Biochemist: How does the starting nanobody sit on its target, sporulation protein YabP from Oscillospiraceae?

Target: MNENNIQTKPHNVIIDNRRKMELTGVRDVSGFDEQTVSLITEMGGLVIKGTGLHITRLSLDTGDVTVEGNVNAMQYTTAGTPSKGIVSKLFR

Starting design: DVQLQASGGGSVQAGGSLRLSCVASQNLLNFPRMGWYRQVPGSQRERVALIVGDVIAYAGSVEGRFTISRDNAKNSIYLQMNNLKPEDSAVYYCRAGGDDAYWGQGTQVTVSS

Predicted complex (target, then binder):
């Protein structure tokens, strides 16, 4: 199991006019629809809430993700913790 | 419930091509993410090519050489692998689904120099 969170993939988020988010250090896209984008990042789980959300760019090497739409909120979670089962039920 | 059947692996000399196929037991439109991963014994499984919603992404080591595609009528995804290198040798796995990911059984690709 390789845990390279600190050494290779910094996590940054840039929000342009609440219409575009550019994120780095994203490990996985765990789920999405037009109101919610759920990500696993180097710094934990991240839920983005809004309207008309969609992913427009994804880079596997750097973990770069671009989300476009109207961004209302973002919240880090304790993704990858024992609460995984509860979160899975809510978002599935 | 959901079954993925991967095929198309084999042995090829460097510079050659192979086409992998993965057939799903249900409609691919039900899956927010699908794609191909690969694993060399003793290493972690790595992402090779993904379809996430309407976006396609490749690992940098295969970009320009591999092409992922989807045929919704056949419930299939494909990986066209061109200009193969010995370092592409691995077991290739297809994956579909979100939090409840489903995996194919894998297909061996061996590239000799």
């Amino acid at each position: 199991m390789n845990e390279n969170n600190i050494q290779t993939k910094p996590h940054n988020v840039i929000i342009d006019n609440r219409r575009k988010m550019e994120l780095t250090g994203v490990r996985d896209v765990s789920g999405f629809d037009e109101q919610t984008v759920s990500l696993i990042t180097e710094m934990g789980g991240l839920v983005i809430k809004g309207t008309g959300l969609h992913i427009t760019r994804l880079s596997l090497d750097t973990g770069d993700v671009t989300v476009e739409g109207n961004v209302n909120a973002m919240q880090y979670t304790t993704a990858g913790t024992p609460s995984k089962g509860i979160v899975s039920k809510l978002f599935r | 419930d959901v079954q993925l059947q991967a095929s198309g692996g084999g042995s090829v000399q460097a510079g050659g091509s192979l086409r992998l196929s993965c057939v799903a037991s249900q409609n691919l439109l039900n899956f927010p993410r699908m794609g191909w991963y690969r694993q060399v014994p003793g290493s972690q499984r790595e992402r090779v090519a993904l379809i996430v919603g309407d976006v396609i992404a490749y690992a940098g080591s295969v970009e320009g050489r591999f092409t992922i595609s989807r045929d919704n009528a056949k419930n299939s995804i494909y990986l066209q692998m061109n200009n193969l290198k010995p370092e592409d040798s691995a077991v290739y796995y297809c994956r579909a689904g979100g939090d409840d990911a489903y995996w194919g059984q894998g297909t061996q690709v061996t590239v000799s120099s």

Structural biologist: Every structure and every change in binding here is computed, not measured. Numbering is sequential along each chain, with no antibody scheme.

CDR2 supplies mostly nonpolar contacts: L50 lies against target L60, V52 against target F32 and L58, V55 along target I55, T56 and R57, and A57 against target L58 and L60. In CDR1, P32 meets target F32, while R33 forms a salt bridge with target D28 and hydrogen bonds to the backbone of target V29. Framework residues R47 and G60 add hydrogen bonds to target R27 and D61, respectively.

Biochemist: What happens in the first round, with G53P+V55I+Y58W+D99E?

Structural biologist: Predicted affinity falls. Of these positions, only binder V55 has substantial contact, along the target strand at I55 to R57; the others graze the surface. The variant has no reliable pose. Isoleucine may crowd that strand, or proline may strain CDR2, but the mutations cannot be separated.

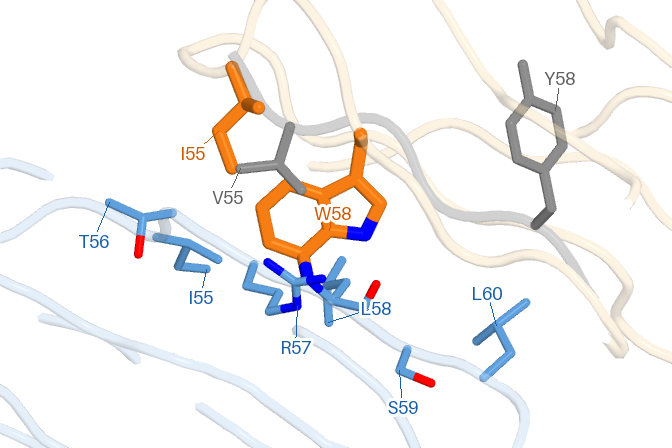
Binder V55I and Y58W beside target I55 to L60, with old side chains gray, new ones orange and target residues blue. In every panel, a dashed line is a polar contact in that particular model; the description keeps to bonds found in a majority of the models.

Biochemist: What about V52A, again on the starting design?

Structural biologist: It underperforms in silico. This CDR2 valine touches target F32 and L58, and the alanine variant cannot be placed with confidence. Removing two methyl groups probably leaves that hydrophobic patch less well covered.

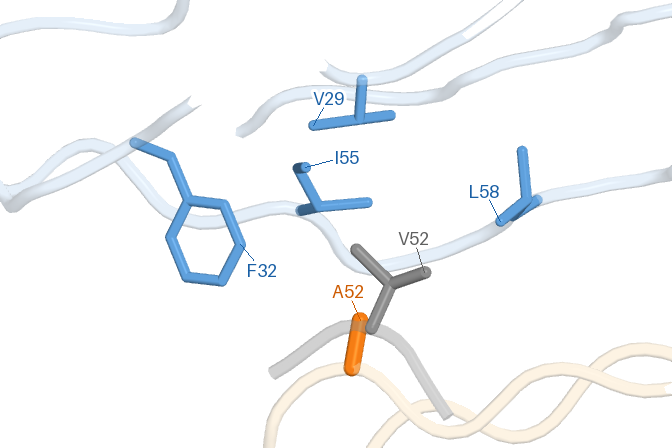
Binder V52A, laid onto the earlier pose, near target V29, F32, I55 and L58.

Biochemist: And P32F+R33E+V55T+D100G?

Structural biologist: That is a predicted loss, with an uncertain pose. R33E puts a negative charge where the binder pairs with target D28, so repulsion is plausible. However, P32F and V55T also alter contacting residues, and D100G changes CDR3 at a position without steady contact. None can be blamed alone.

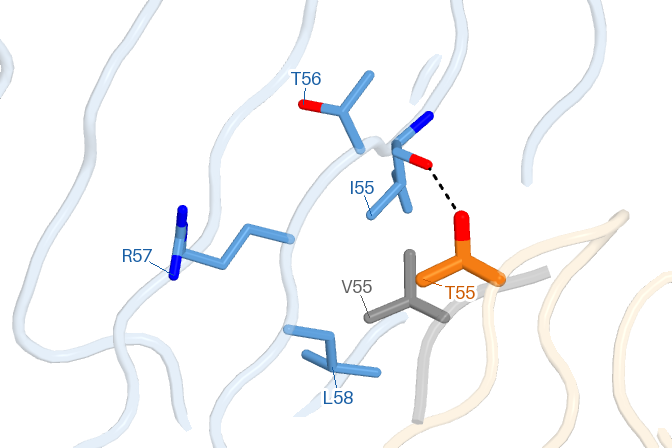
Binder V55T beside target I55, T56, R57 and L58.

Biochemist: How does A57L fare?

Structural biologist: It is inferior by the score. The small CDR2 alanine fits against target L58 and L60. Leucine matches their chemistry but may be too bulky for the space, though there is no dependable pose to confirm a clash.

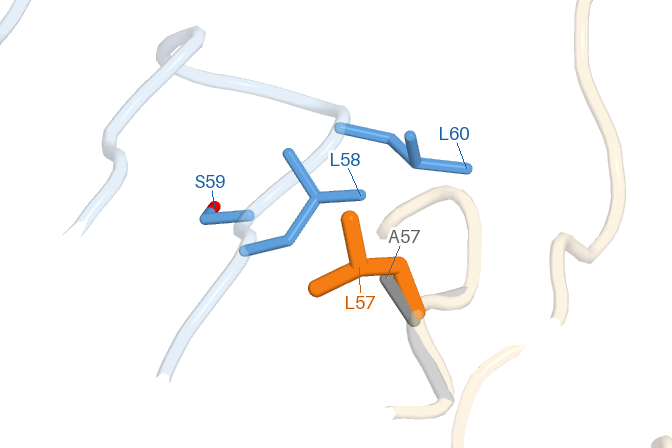
Binder A57L, laid onto the earlier pose, beside target L58, S59 and L60.

Biochemist: What does A59R do?

Structural biologist: Predicted affinity is essentially unchanged, so the starting design stays. Alanine and arginine alike only brush target L60 and D61 from this CDR2 position. Placing a positive charge near the aspartate yields no salt bridge in the model.

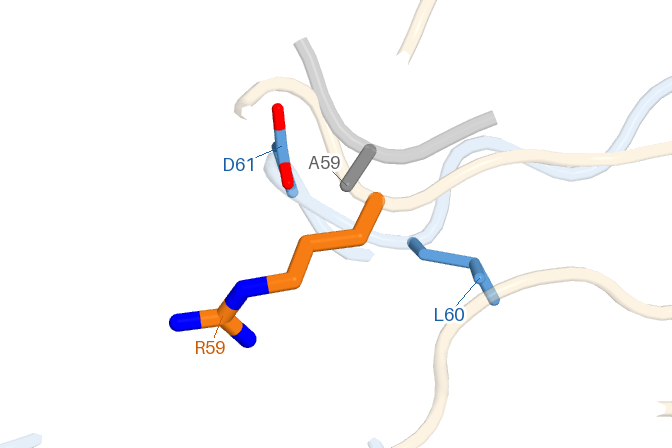
Binder A59R near target L60 and D61.

Biochemist: And G97I, in CDR3?

Structural biologist: Predicted affinity rises, making this the best design so far. Neither residue holds a steady target contact at this stage. The pose shifts and binder R33 stops resting against target V29, so the contacts do not explain the gain. Replacing a flexible glycine may restrict the loop's shape.

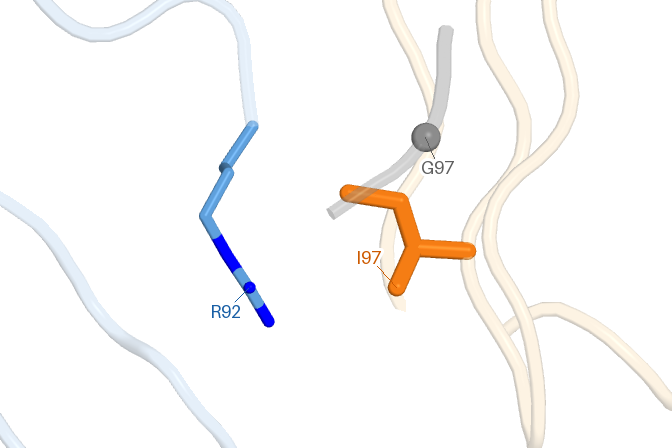
Binder G97I with target R92.

Biochemist: With G97I carried forward, what does G53S do?

Structural biologist: It brings a large predicted loss. The CDR2 glycine only grazes target F32, and the serine variant has no trustworthy placement. So light a contact does not account for a change this size.

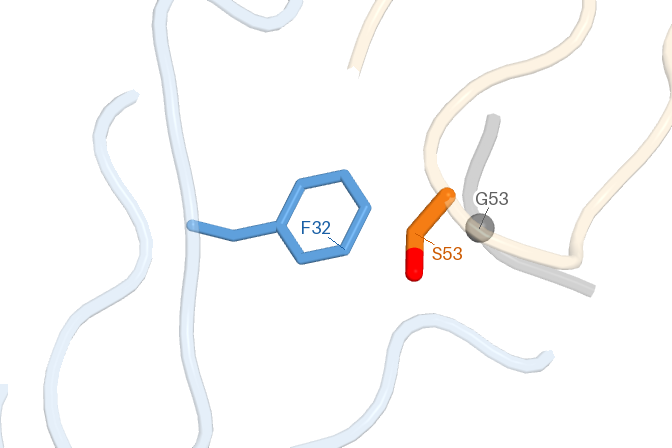
Binder G53S beside target F32.

Biochemist: What about L50Y?

Structural biologist: It underperforms the best design so far in silico. Binder L50 makes a leucine-to-leucine contact with target L60. Tyrosine leaves the pose unresolved; its rigid ring and hydroxyl may fit this aliphatic site poorly.

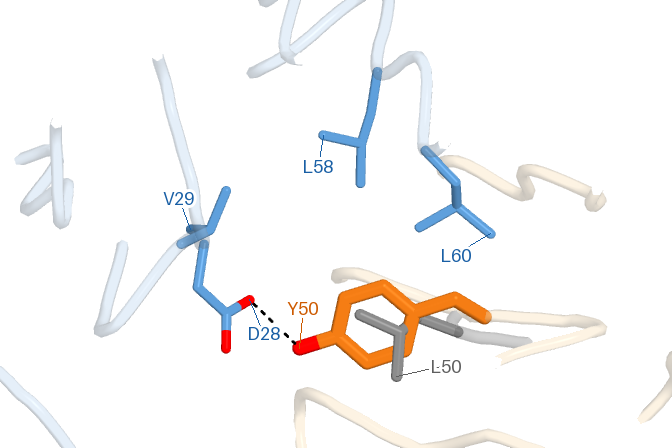
Binder L50Y near target D28, V29, L58 and L60.

Biochemist: How does the round with V52L+Y58W+A59W+R95W turn out?

Structural biologist: Predicted affinity falls sharply. Beforehand, binder V52 sits against target F32 and L58, binder Y58 and A59 skim the surface near target L60, and CDR3 R95 hydrogen bonds to the backbone of target F91. Afterward, no convincing pose emerges. Added bulk or the loss of that bond could be responsible.

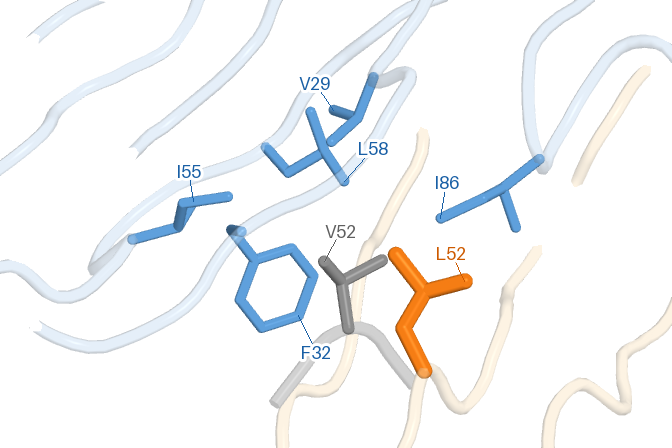
Binder V52L among target V29, F32, I55, L58 and I86.

Biochemist: And L50H?

Structural biologist: It is far inferior by the score. Histidine replaces the leucine against target L60 with a polar ring, and the complex cannot be modelled reliably. As with tyrosine, the likely problem is a poor match to a nonpolar, aliphatic neighbor.

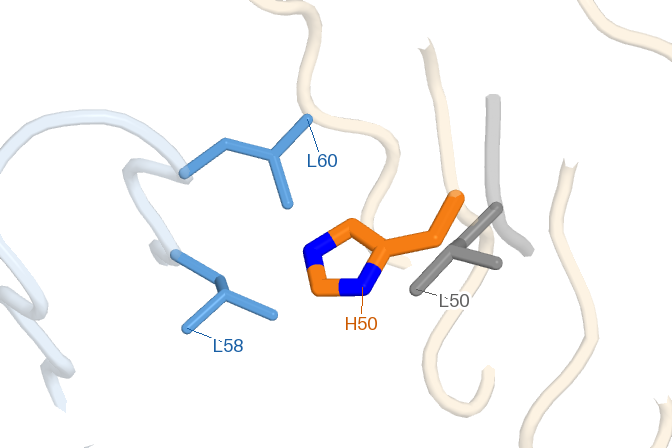
Binder L50H beside target L58 and L60.

Biochemist: What does L50W give?

Structural biologist: A large predicted loss, again without a settled pose. Tryptophan is largely hydrophobic, so polarity alone seems insufficient to explain this position. All three ring replacements lose, suggesting that leucine's shape matters against target L60.

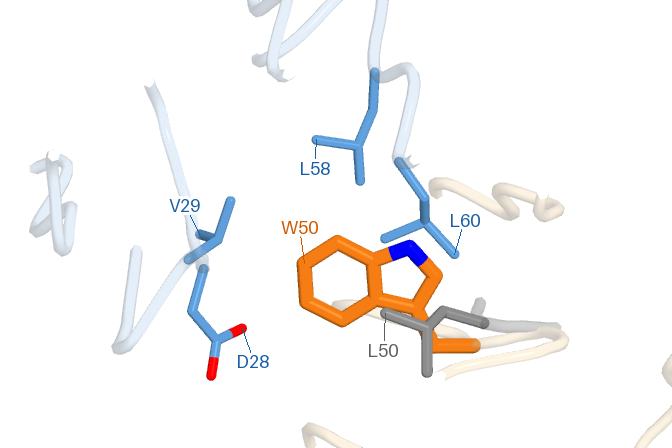
Binder L50W near target D28, V29, L58 and L60.

Biochemist: What happens with R95D?

Structural biologist: Predicted affinity falls. Binder R95 donates a hydrogen bond to the backbone of target F91, near the chain's end. Aspartate is shorter, oppositely charged and unable to donate that bond. This may explain the result, although the variant's placement is uncertain.

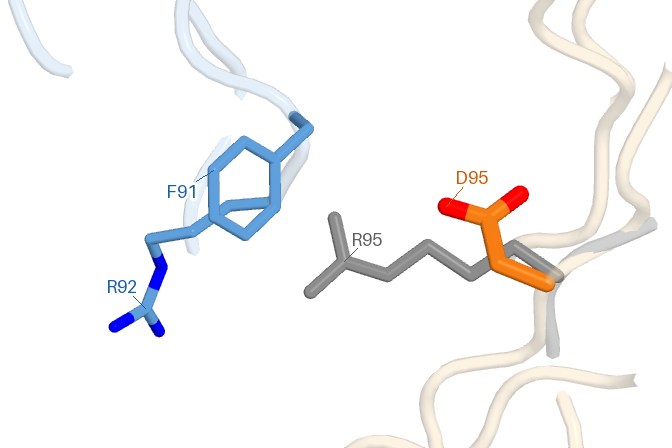
Binder R95D, laid onto the earlier pose, near target F91 and R92.

Biochemist: And P32F+M34L+G53T+Y58F?

Structural biologist: It outperforms the G97I design in silico and becomes the best design so far. Where proline touches only target F32, the new phenylalanine spans target S30, G31 and F32. Binder T53 also settles against target F32, which glycine merely grazes. Binder L34 has no steady contact, and binder F58 stays peripheral.

The pose shifts, bringing binder R33 into hydrogen bonds with the backbone of target F91 and R92. Binder R47 loses its bonds to target R27 and D28, and binder V52 leaves target F32. Broader coverage of the strand plausibly helps, but no mutation is isolated. The contacts do not explain why threonine is accepted here when G53S alone does so badly.

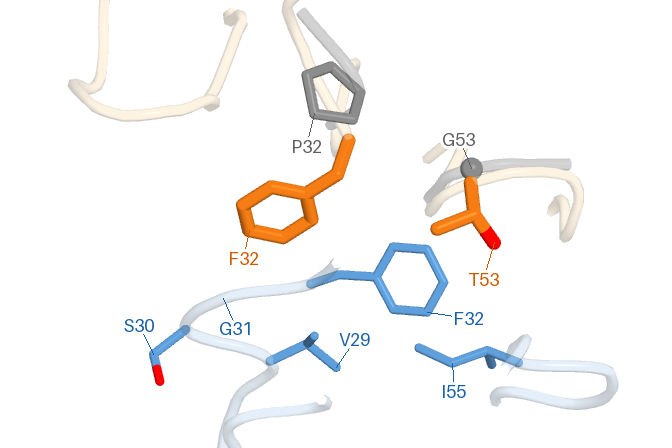
Binder P32F and G53T beside target V29, S30, G31, F32 and I55.

Biochemist: With those four retained, what does R95W do alone?

Structural biologist: Predicted affinity falls steeply. Arginine's hydrogen bond, now to the backbone of target R92, gives way to tryptophan lying against target L90. In the shifted pose, binder R45 bonds to the backbone of target L90 and F91, while binder R33 loses hold of target F91 and R92. The new contacts apparently do not compensate. Together with R95D, this suggests that arginine's charge or hydrogen bonding matters here.

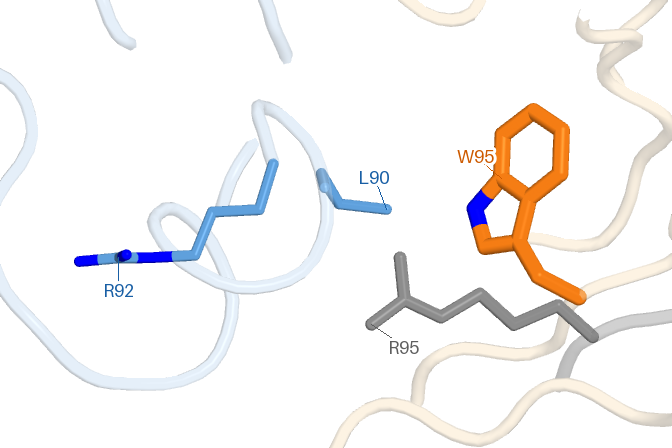
Binder R95W near target L90 and R92.

Biochemist: What about R33N?

Structural biologist: It gives a large predicted gain and is carried forward. Arginine's salt bridge with target D28 becomes a hydrogen bond from asparagine, and the bond to the backbone of target V29 remains. This CDR1 position releases target F91 and R92, as does binder Y37.

As the pose shifts, binder R47 gives up a salt bridge with target D61 but regains the backbone of target R27, and binder V52 meets target V29. The shorter side chain may let the nanobody seat better along this strand, outweighing the lost salt bridges.

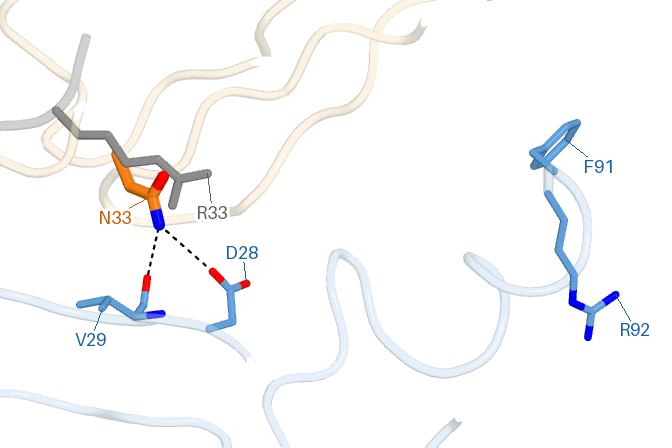
Binder R33N with target D28, V29, F91 and R92.

Biochemist: And F32W on the binder?

Structural biologist: It is far inferior by the score to the best design so far. Both rings cover target V29 through F32, but with tryptophan, binder N33 loses its hydrogen bond to target D28 and binder R47 no longer rests against target R27. The larger ring seems to disturb neighboring contacts without reaching any new target residue.

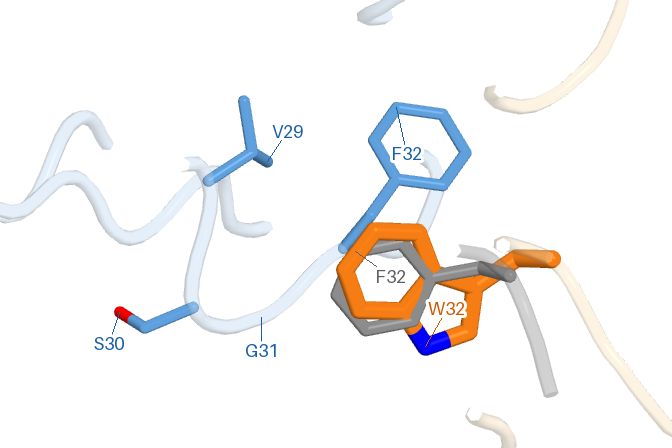
Binder F32W against target V29, S30, G31 and F32.

Biochemist: Which design is best overall?

Structural biologist: The one carrying P32F+M34L+R33N+G53T+Y58F+G97I. It far outperforms the start in silico, and its interface is modelled with confidence.

Final design: DVQLQASGGGSVQAGGSLRLSCVASQNLLNFFNLGWYRQVPGSQRERVALIVTDVIAFAGSVEGRFTISRDNAKNSIYLQMNNLKPEDSAVYYCRAIGDDAYWGQGTQVTVSS

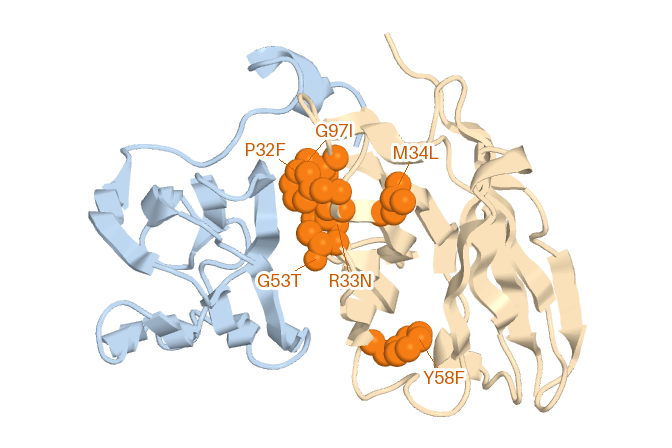
The whole final complex, with the target pale blue, the binder pale orange and side chains that differ from the start as orange spheres.

Biochemist: What does this target want from a binder?

Structural biologist: The predictions favor covering two stretches. Along target V26 to F32, they favor phenylalanine at binder position 32 and a short hydrogen bonding side chain, asparagine, at 33. Binder R47 engages the target backbone, and binder R95 ends up in a salt bridge with target D28. Binder T53 meets target F32 and binder I97 finally lies against target S30, although T53, like L34 and F58, is supported only as part of a combination.

Along target I55 to D61, they favor the original compact, nonpolar CDR2 residues: L50, V52 and A57 around target L58 and L60, and V55 along target I55 to R57. Binder G60 adds a backbone hydrogen bond with target D61.

On the binder, they disfavor rings at 50, shrinking V52, enlarging A57 to leucine, serine alone at 53, tryptophan at 32, and aspartate or tryptophan at 95. Overall, they favor side chains sized to their site and hydrogen bonds to the target's exposed backbone over bulk alone.